Finding a grip on an immunity protein: one binder, one change at a time

The target is Immunity protein 8 of a polymorphic toxin system, from the Rhizobium/Agrobacterium group; the sequence shown may be only one domain of it. Immunity proteins protect bacteria from toxins made by themselves or their kin. Structures and binding outcomes here are all computed predictions; none has been measured.

Target sequence: MLELRADIIVAISAGETFDIEMDGSETIANVSSDDADIWLQLAIGPKGADWTETFSVRVVTPNRVPFKSDETRIIRIHRYSHDTLLDYLRTAVAACERDTWEGCLEALRVKFLWEWDTPNARKRKR

The site has three parts. Strands offer a mostly greasy patch built around the target's V10, I12, W39 and L40, with Q41 at its edge. Nearby loops carry D19, D50, W51 and T52. Another loop, from L113 to T118, brings W114, E115 and W116, and leads into a helix with N120 and R124.

The starting binder is a 91-residue minibinder made of helices.

Starting binder sequence: NKRKRRLVLRKLLFIFLHALYAKKGEADDFSPELHNEVAAEIQDSDTKEEVAEGLAEVSEELGIEFIPELLEEFLEAVEEAFEELAEEEAQ

Co-folded model of the target and the binder:
Amino acid sequence: MLELRADIIVAISAGETFDIEMDGSETIANVSSDDADIWLQLAIGPKGADWTETFSVRVVTPNRVPFKSDETRIIRIHRYSHDTLLDYLRTAVAACERDTWEGCLEALRVKFLWEWDTPNARKRKR
Amino acid sequence: NKRKRRLVLRKLLFIFLHALYAKKGEADDFSPELHNEVAAEIQDSDTKEEVAEGLAEVSEELGIEFIPELLEEFLEAVEEAFEELAEEEAQ
């Protein structure tokens, strides 16, 4: 079973950027336990590899869940905290561990938007 | 390192597109799928001029109107980030 690592590349909340780290103490200052809407960009890859791939996900409290249900990569946190976010991300990524990167990626693409999942990706491959 | 440039470009682009849609009054219409599509066009660029050329192609292909002030800020951030990566590699 491949072990995975994840890093937060950037977090965006209410138009402000935050550089938070999976092992750091810095927080997103403009959210609260009952009001969060955060766009995350993540770097995820096998532990020990010198490469990662890029993923994105939106993190919301219940009051921020969008009416449009066609957004599929949303993490819903009932009461937001810095620790709850980091614990959720660690758990979600670990749940995608498989025997191969291709297996991990298949699981990751369900939870996170992969950098190559685009409406026009098919154009570049032709 | 090309991998590091690609990573920083994707980061800066993510920030730029969020700012663009907020300035247009369309913040809820930001699309991470659109970010990925634009990133695929520019992520192998070596200079801010190549990035600018790729954005011009994306603007025409996808019908995205870039706000000039934000575009200039983004390209300056790209140039600065590329220079910092080059300095780190030289040490």

In its model, helix 1 lays F14 against V10, I12, W39, L40 and Q41, with I15 and H18 beside it. R10 and K11 form salt bridges with the target's E115 and D19, and R3 rests on W51. After a loop carrying F30, which meets W39, helix 2 reaches L113 through P32 and E33, E115 and T118 through N36, N120 through E37, and W116 through Q43. Each candidate below changes one or two binder residues in the current lead, which at first is this design.

The first candidate pairs H18G with N36R. Carrying both changes, the binder is predicted to be far weaker than the current lead, which stays in place. H18 had rested on I12 and W39, while N36 had hydrogen-bonded to the backbone of W114 and touched E115 and T118. The model no longer places this binder reliably, so no new contacts can be read. Glycine removes the whole ring at 18, a likely part of the problem, but the pair can't be separated.

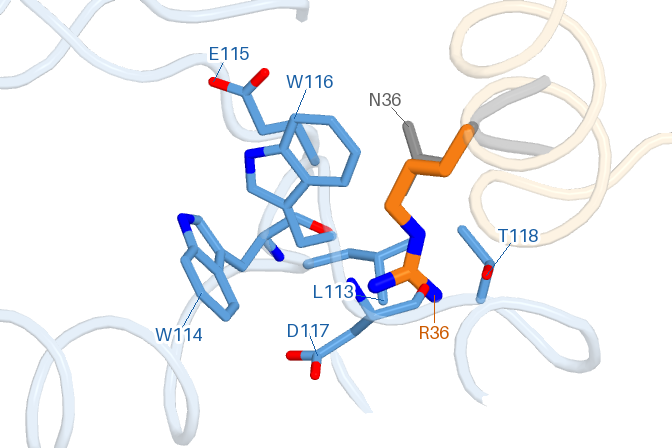
N36R laid onto the earlier design's pose, with the old side chain in gray, the new one in orange and the target's L113, W114, E115, W116, D117 and T118 in blue. These views use one predicted model apiece and draw its polar contacts as dashes; the text follows the consensus of the predictions, so the two can differ.

Next come F14H and Q43Y. Introduced together into the binder, they give a predicted affinity that is severely compromised, so the lead stands. F14 sat on V10, I12, W39, L40 and Q41, and Q43 on W116; with the changes, the model offers no trustworthy placement. Histidine is more polar than phenylalanine, which probably suits this greasy patch poorly, though Q43Y may share the blame.

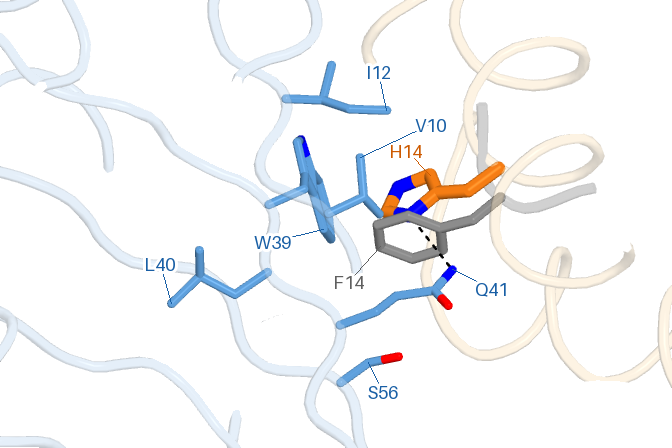
F14H, drawn with the target's V10, I12, W39, L40, Q41 and S56.

The third candidate combines F14I and N36D. The predicted outcome for engagement of the target is a large loss, and the lead is kept. Once again the binder has no dependable position in the model. Isoleucine is greasy but lacks an aromatic ring, which may matter at 14. N36D also puts a negative charge where N36 had touched the target's E115, so either change could contribute.

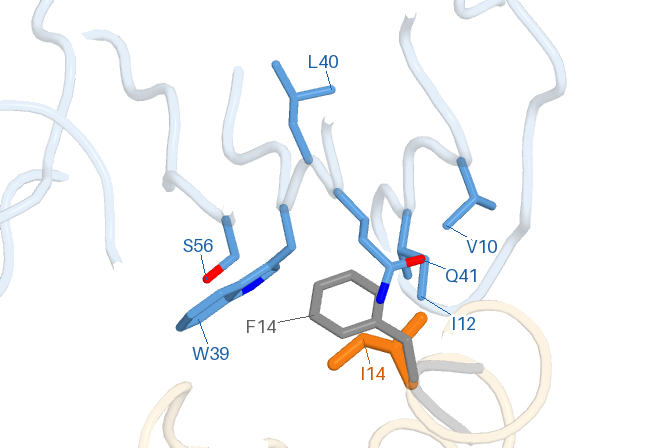
F14I laid onto the earlier design's pose, with the target's V10, I12, W39, L40, Q41 and S56.

Now the changes are L20D, in helix 1, and L62R, in helix 3. Scoring of the pair against the target places it above the current lead in predicted binding, so this candidate becomes the new lead. The contacts don't explain why. L20 had no steady contact with the target, and neither does D20. L62 only grazed N120, and R62 only grazes P119. Elsewhere, the binder's D28 now sits near the target's D37, two like charges that should not help.

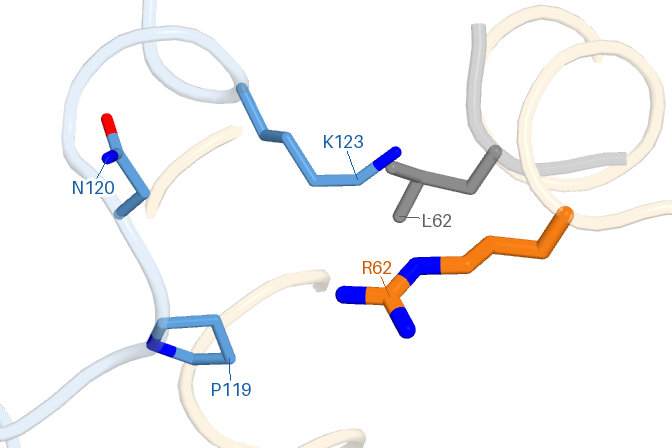
L62R, drawn with the target's P119, N120 and K123.

F30W and N36W put a tryptophan in the loop and another in helix 2. As for this pair, the binder ends up binding far worse by prediction, and the lead is unchanged. W30 still meets W39. W36 keeps E115 and adds T54 and T118, but gives up the hydrogen bond to W114's backbone. The whole pose shifts: R6 gains a salt bridge with E115, while K11 loses its salt bridge with D19, R10 leaves T54 and F14 leaves S56. The added bulk may force that shift, though which tryptophan matters more is unknown.

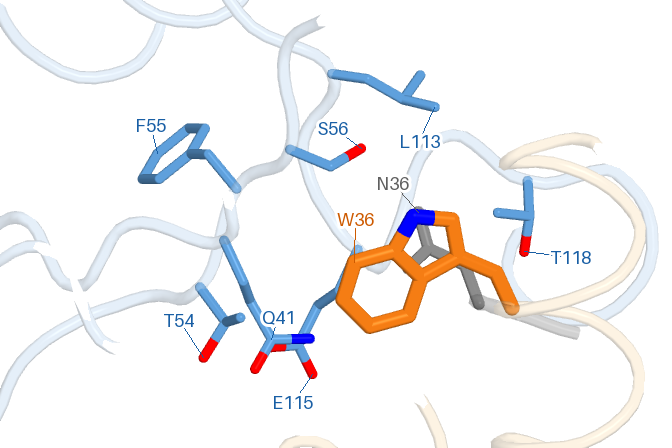
N36W, drawn with the target's Q41, T54, F55, S56, L113, E115 and T118.

S45G falls in the loop after helix 2. The variant's predicted binding roughly parallels that of the current lead, and it is not carried forward. Neither serine nor glycine has a steady contact with the target, which fits the flat result. The one difference noted is that R10 no longer rests on T54.

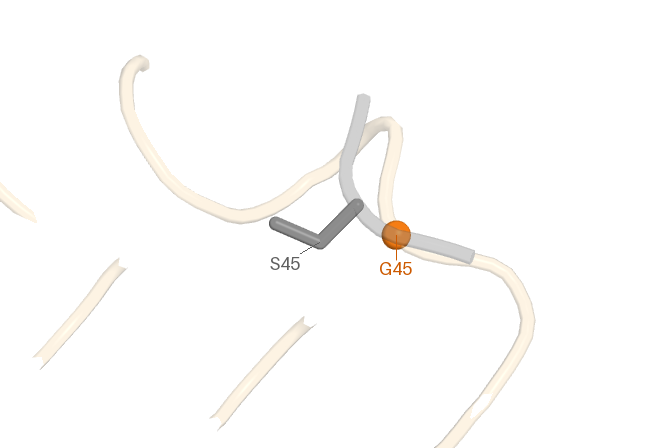
S45G, with no target residue close enough to be drawn.

F14L and H35F are tried together. Carrying them, the binder is much impaired in predicted binding, and the lead stays as it was. F14 had covered V10, I12, W39, L40, Q41 and S56, while H35 only brushed Q41. The modelled placement is now too uncertain to read. Like isoleucine, leucine is greasy without being aromatic, a plausible reason for the loss, though H35F cannot be ruled out.

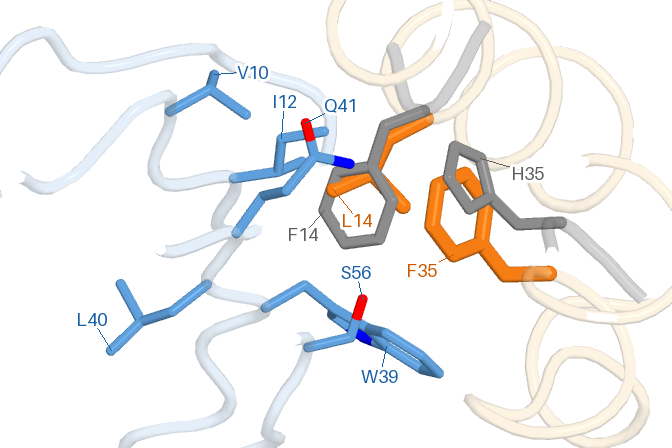
F14L and H35F, drawn with the target's V10, I12, W39, L40, Q41 and S56.

The next candidate carries F14Q and E33D. Introduced into the binder, they give a predicted affinity that is badly compromised, and the lead holds. Q14 keeps only V10 and I12. D33 trades L113 for packing and a hydrogen bond with N120, but the pose shifts. H18 leaves W39 for G15, I15 leaves V10, and R10 loses its backbone hydrogen bond to Q41. New contacts from R3 to D50 and from E37 to N120 don't make up for this. Glutamine's polarity is probably a poor match for the patch.

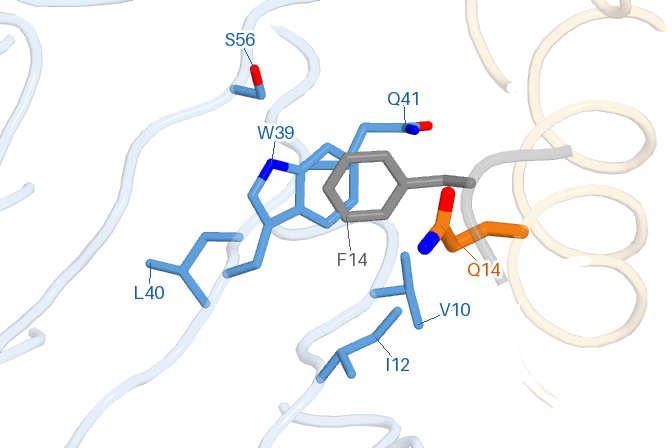
F14Q, drawn with the target's V10, I12, W39, L40, Q41 and S56.

H18M is tested alone. Its predicted outcome for engagement of the target is a loss, plain rather than large, and the lead remains. M18 still touches both I12 and W39, and E37 even gains N120. Contact lists therefore don't account for the result; losing the aromatic ring beside W39 may.

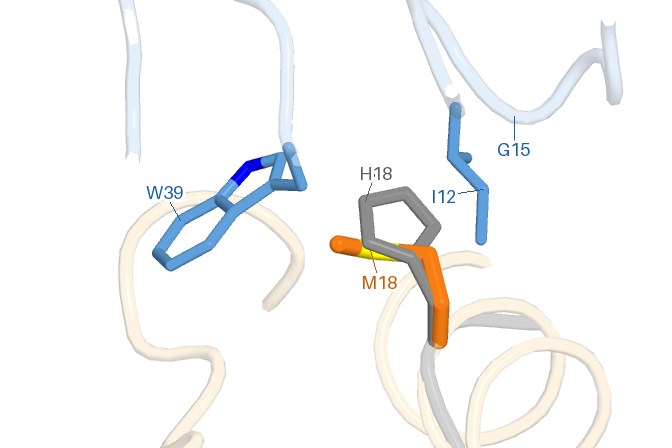
H18M, drawn with the target's I12, G15 and W39.

Q43D is also a single change. Scoring against the target places it below the current lead in predicted binding, so it is dropped. Q43 lay on W116, and D43 hardly reaches it. R6 gains a salt bridge with E115 and E33 gains P119, while R10 loses T54. Aspartate is shorter and charged, so it likely covers the tryptophan less well.

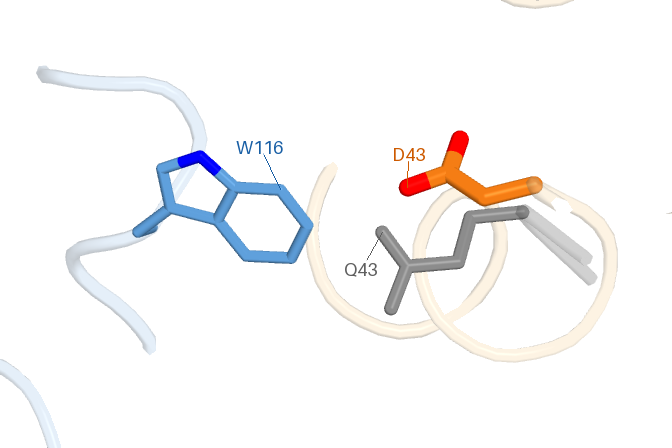
Q43D, drawn with the target's W116.

P32F and V38Q both fall in helix 2. As for this pair, the binder ends up binding far worse in the prediction, and the lead is retained. F32 actually touches more than P32 did: W39, S56, V57 and R58 instead of W39 alone. Yet R10 loses its backbone hydrogen bond to Q41, and F14 loses L40 and S56. The larger side chain may be crowding its neighbors. V38 had no steady contact and Q38 has none, but its share remains untested.

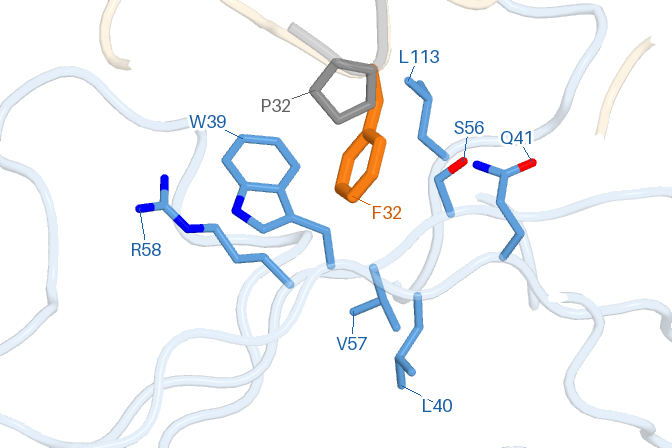
P32F, drawn with the target's W39, L40, Q41, S56, V57, R58 and L113.

F14N tests position 14 by itself. The variant's predicted binding falls far short of the current lead, which stays. F14's broad contact with V10, I12, W39, L40, Q41 and S56 has no readable replacement, because the model can't settle on a placement. With no second change to blame, the loss belongs to this position; asparagine is both smaller and more polar.

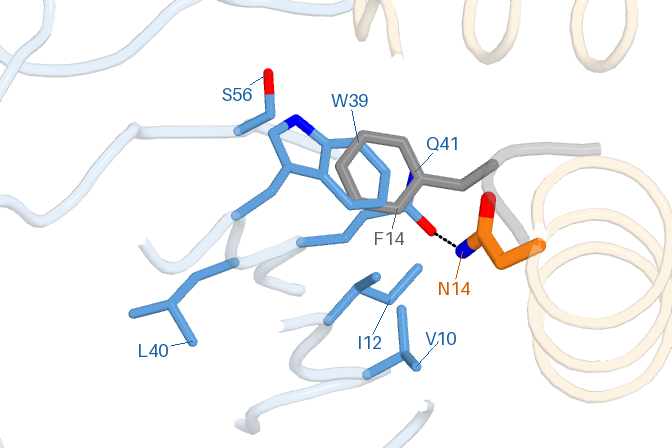
F14N, drawn with the target's V10, I12, W39, L40, Q41 and S56.

F14M comes with E37D. Carrying both, the binder is predicted to be weaker than the current lead, though not drastically, and the lead is kept. M14 holds on to V10, I12, W39, L40 and Q41, losing only S56. D37 swaps glancing touches on T118, P119 and R124 for hydrogen bonds to T118, N120 and the backbone of A121. More polar contacts don't rescue the pair. The missing aromatic ring at 14 is one possible reason.

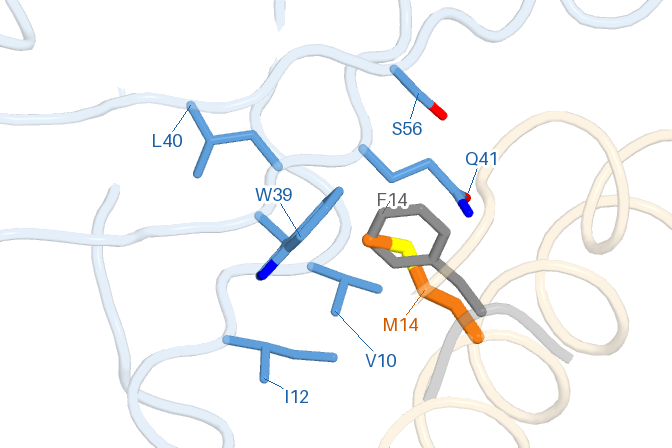
F14M, drawn with the target's V10, I12, W39, L40, Q41 and S56.

R3H sits near the start of helix 1. Introduced into the binder, it gives a predicted affinity that is improved, and this candidate becomes the new lead. R3 had rested on W51 alone. H3 rests on W51 and T52, and hydrogen-bonds to both T52's side chain and its backbone. Helix 2 resettles: E33 moves from L113 to T118, N36 exchanges W114's backbone for a hydrogen bond to T118, and E37 packs on N120. F14 loses S56. Histidine can both stack and hydrogen-bond, which likely suits this tryptophan-threonine corner.

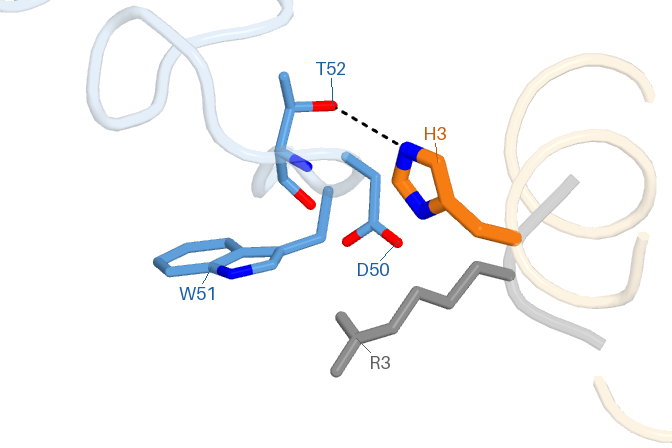
R3H, drawn with the target's D50, W51 and T52.

F14W and I15M are neighbors in helix 1. Their predicted outcome for engagement of the target is a large loss, and the lead carrying H3 stands. W14 keeps all of F14's contacts and adds S56, while M15 keeps T17 but loses V10. Tryptophan is aromatic but larger than phenylalanine, so size may be the trouble, although I15M could also be costly.

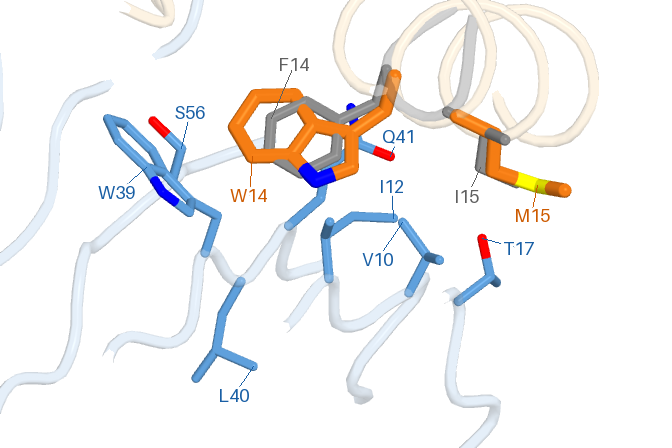
F14W and I15M, drawn with the target's V10, I12, T17, W39, L40, Q41 and S56.

F30L is a lone change in the loop. Scoring against the target places it far below the current lead in predicted binding, and it is not kept. L30 scarcely meets W39, where F30 had rested firmly. H35 loses a hydrogen bond to Q41 and R10 loses T54. N36 regains W114's backbone, and D28 moves away from D37, but neither offsets the loss. An aromatic ring is probably the better partner for W39.

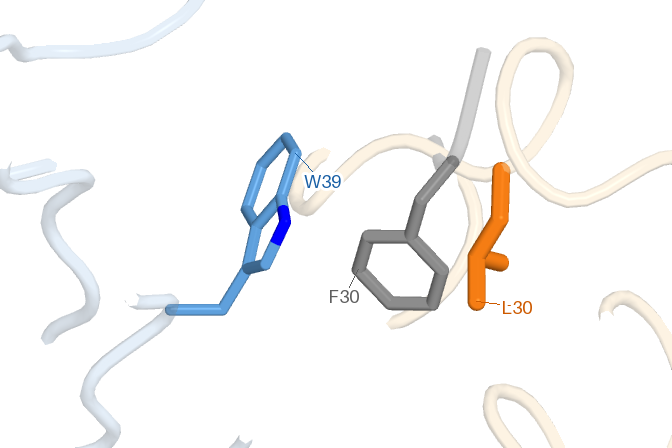
F30L, drawn with the target's W39.

V58S lies in helix 3. As for this change, the binder ends up binding worse by prediction, so the lead is unchanged. V58 had only grazed R124, and S58 has no steady contact. Around it, E33 returns to L113 from T118, N36 regains W114's backbone and E37 gains T118, while P32 loses L113 and R10 loses T54. This mixed reshuffle gives no clear cause.

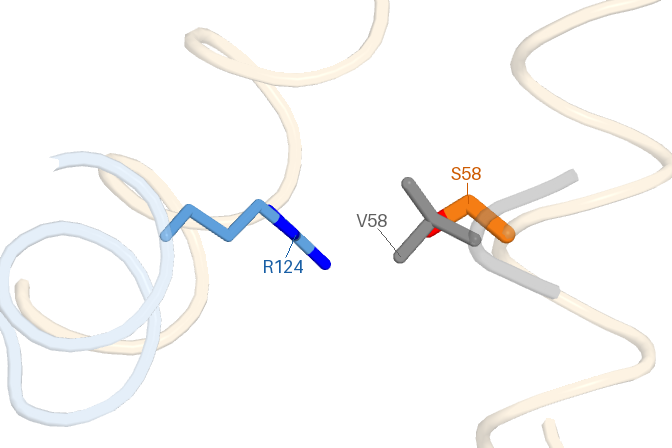
V58S, drawn with the target's R124.

E41D shortens an acidic side chain in helix 2. The variant's predicted binding underperforms the current lead, which is kept. D41 preserves the salt bridge with R124 but loses the packing against it, perhaps because it is shorter. F14 regains S56, E33 regains L113 and N36 regains W114's backbone, while H35 loses its hydrogen bond to Q41, P32 loses L113 and R10 loses T54.

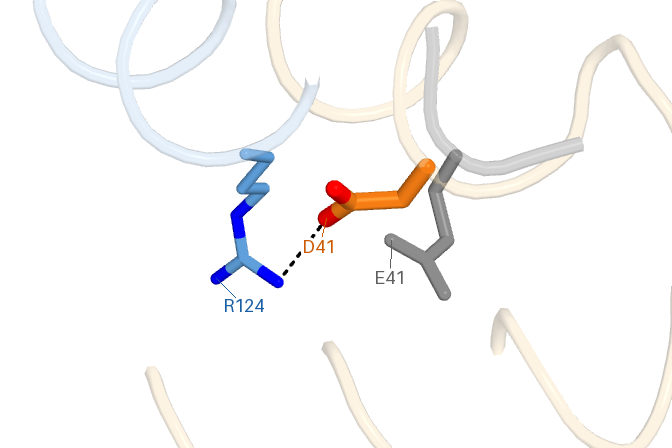
E41D, drawn with the target's R124.

The overall best is therefore the candidate that brought in R3H, on top of L20D and L62R. It is predicted to bind far better than the starting design.

Final binder sequence: NKHKRRLVLRKLLFIFLHADYAKKGEADDFSPELHNEVAAEIQDSDTKEEVAEGLAEVSEERGIEFIPELLEEFLEAVEEAFEELAEEEAQ

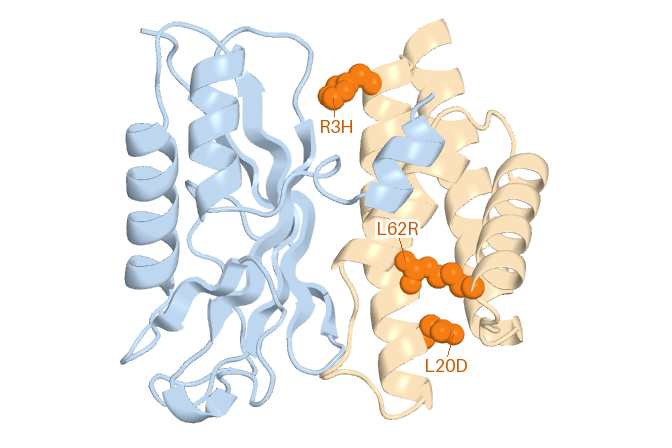
The whole final complex, with the target in pale blue, the binder in pale orange and the side chains that differ from the start as orange spheres.

What does this target want from a binder? Above all, the predictions favor phenylalanine at binder position 14, against V10, I12, W39, L40 and Q41. Seven replacements all do worse: polar ones, greasy ones without a ring, and the larger tryptophan. Only asparagine was tried alone, but the pattern is consistent. Around W39, the predictions also favor keeping F30 and H18: leucine at 30 and methionine at 18 each lose ground alone, even though methionine keeps its contacts.

At position 3, a histidine that rests on W51 and hydrogen-bonds to T52 is favored over arginine. On helix 2, the predictions favor glutamine over a short acid at 43, facing W116, and glutamate over aspartate at 41, where it both pairs with and packs on R124. Bulk at 32 and any of the three replacements at 36 look risky, though each was tried only alongside another change.

Some results resist a contact-based lesson. L20D and L62R help as a pair without a visible reason, and V58S hurts without a clear one. The broader caution is that extra contacts alone don't predict a better binder: F32, W14 and D37 all gain some, in candidates that are predicted to bind worse.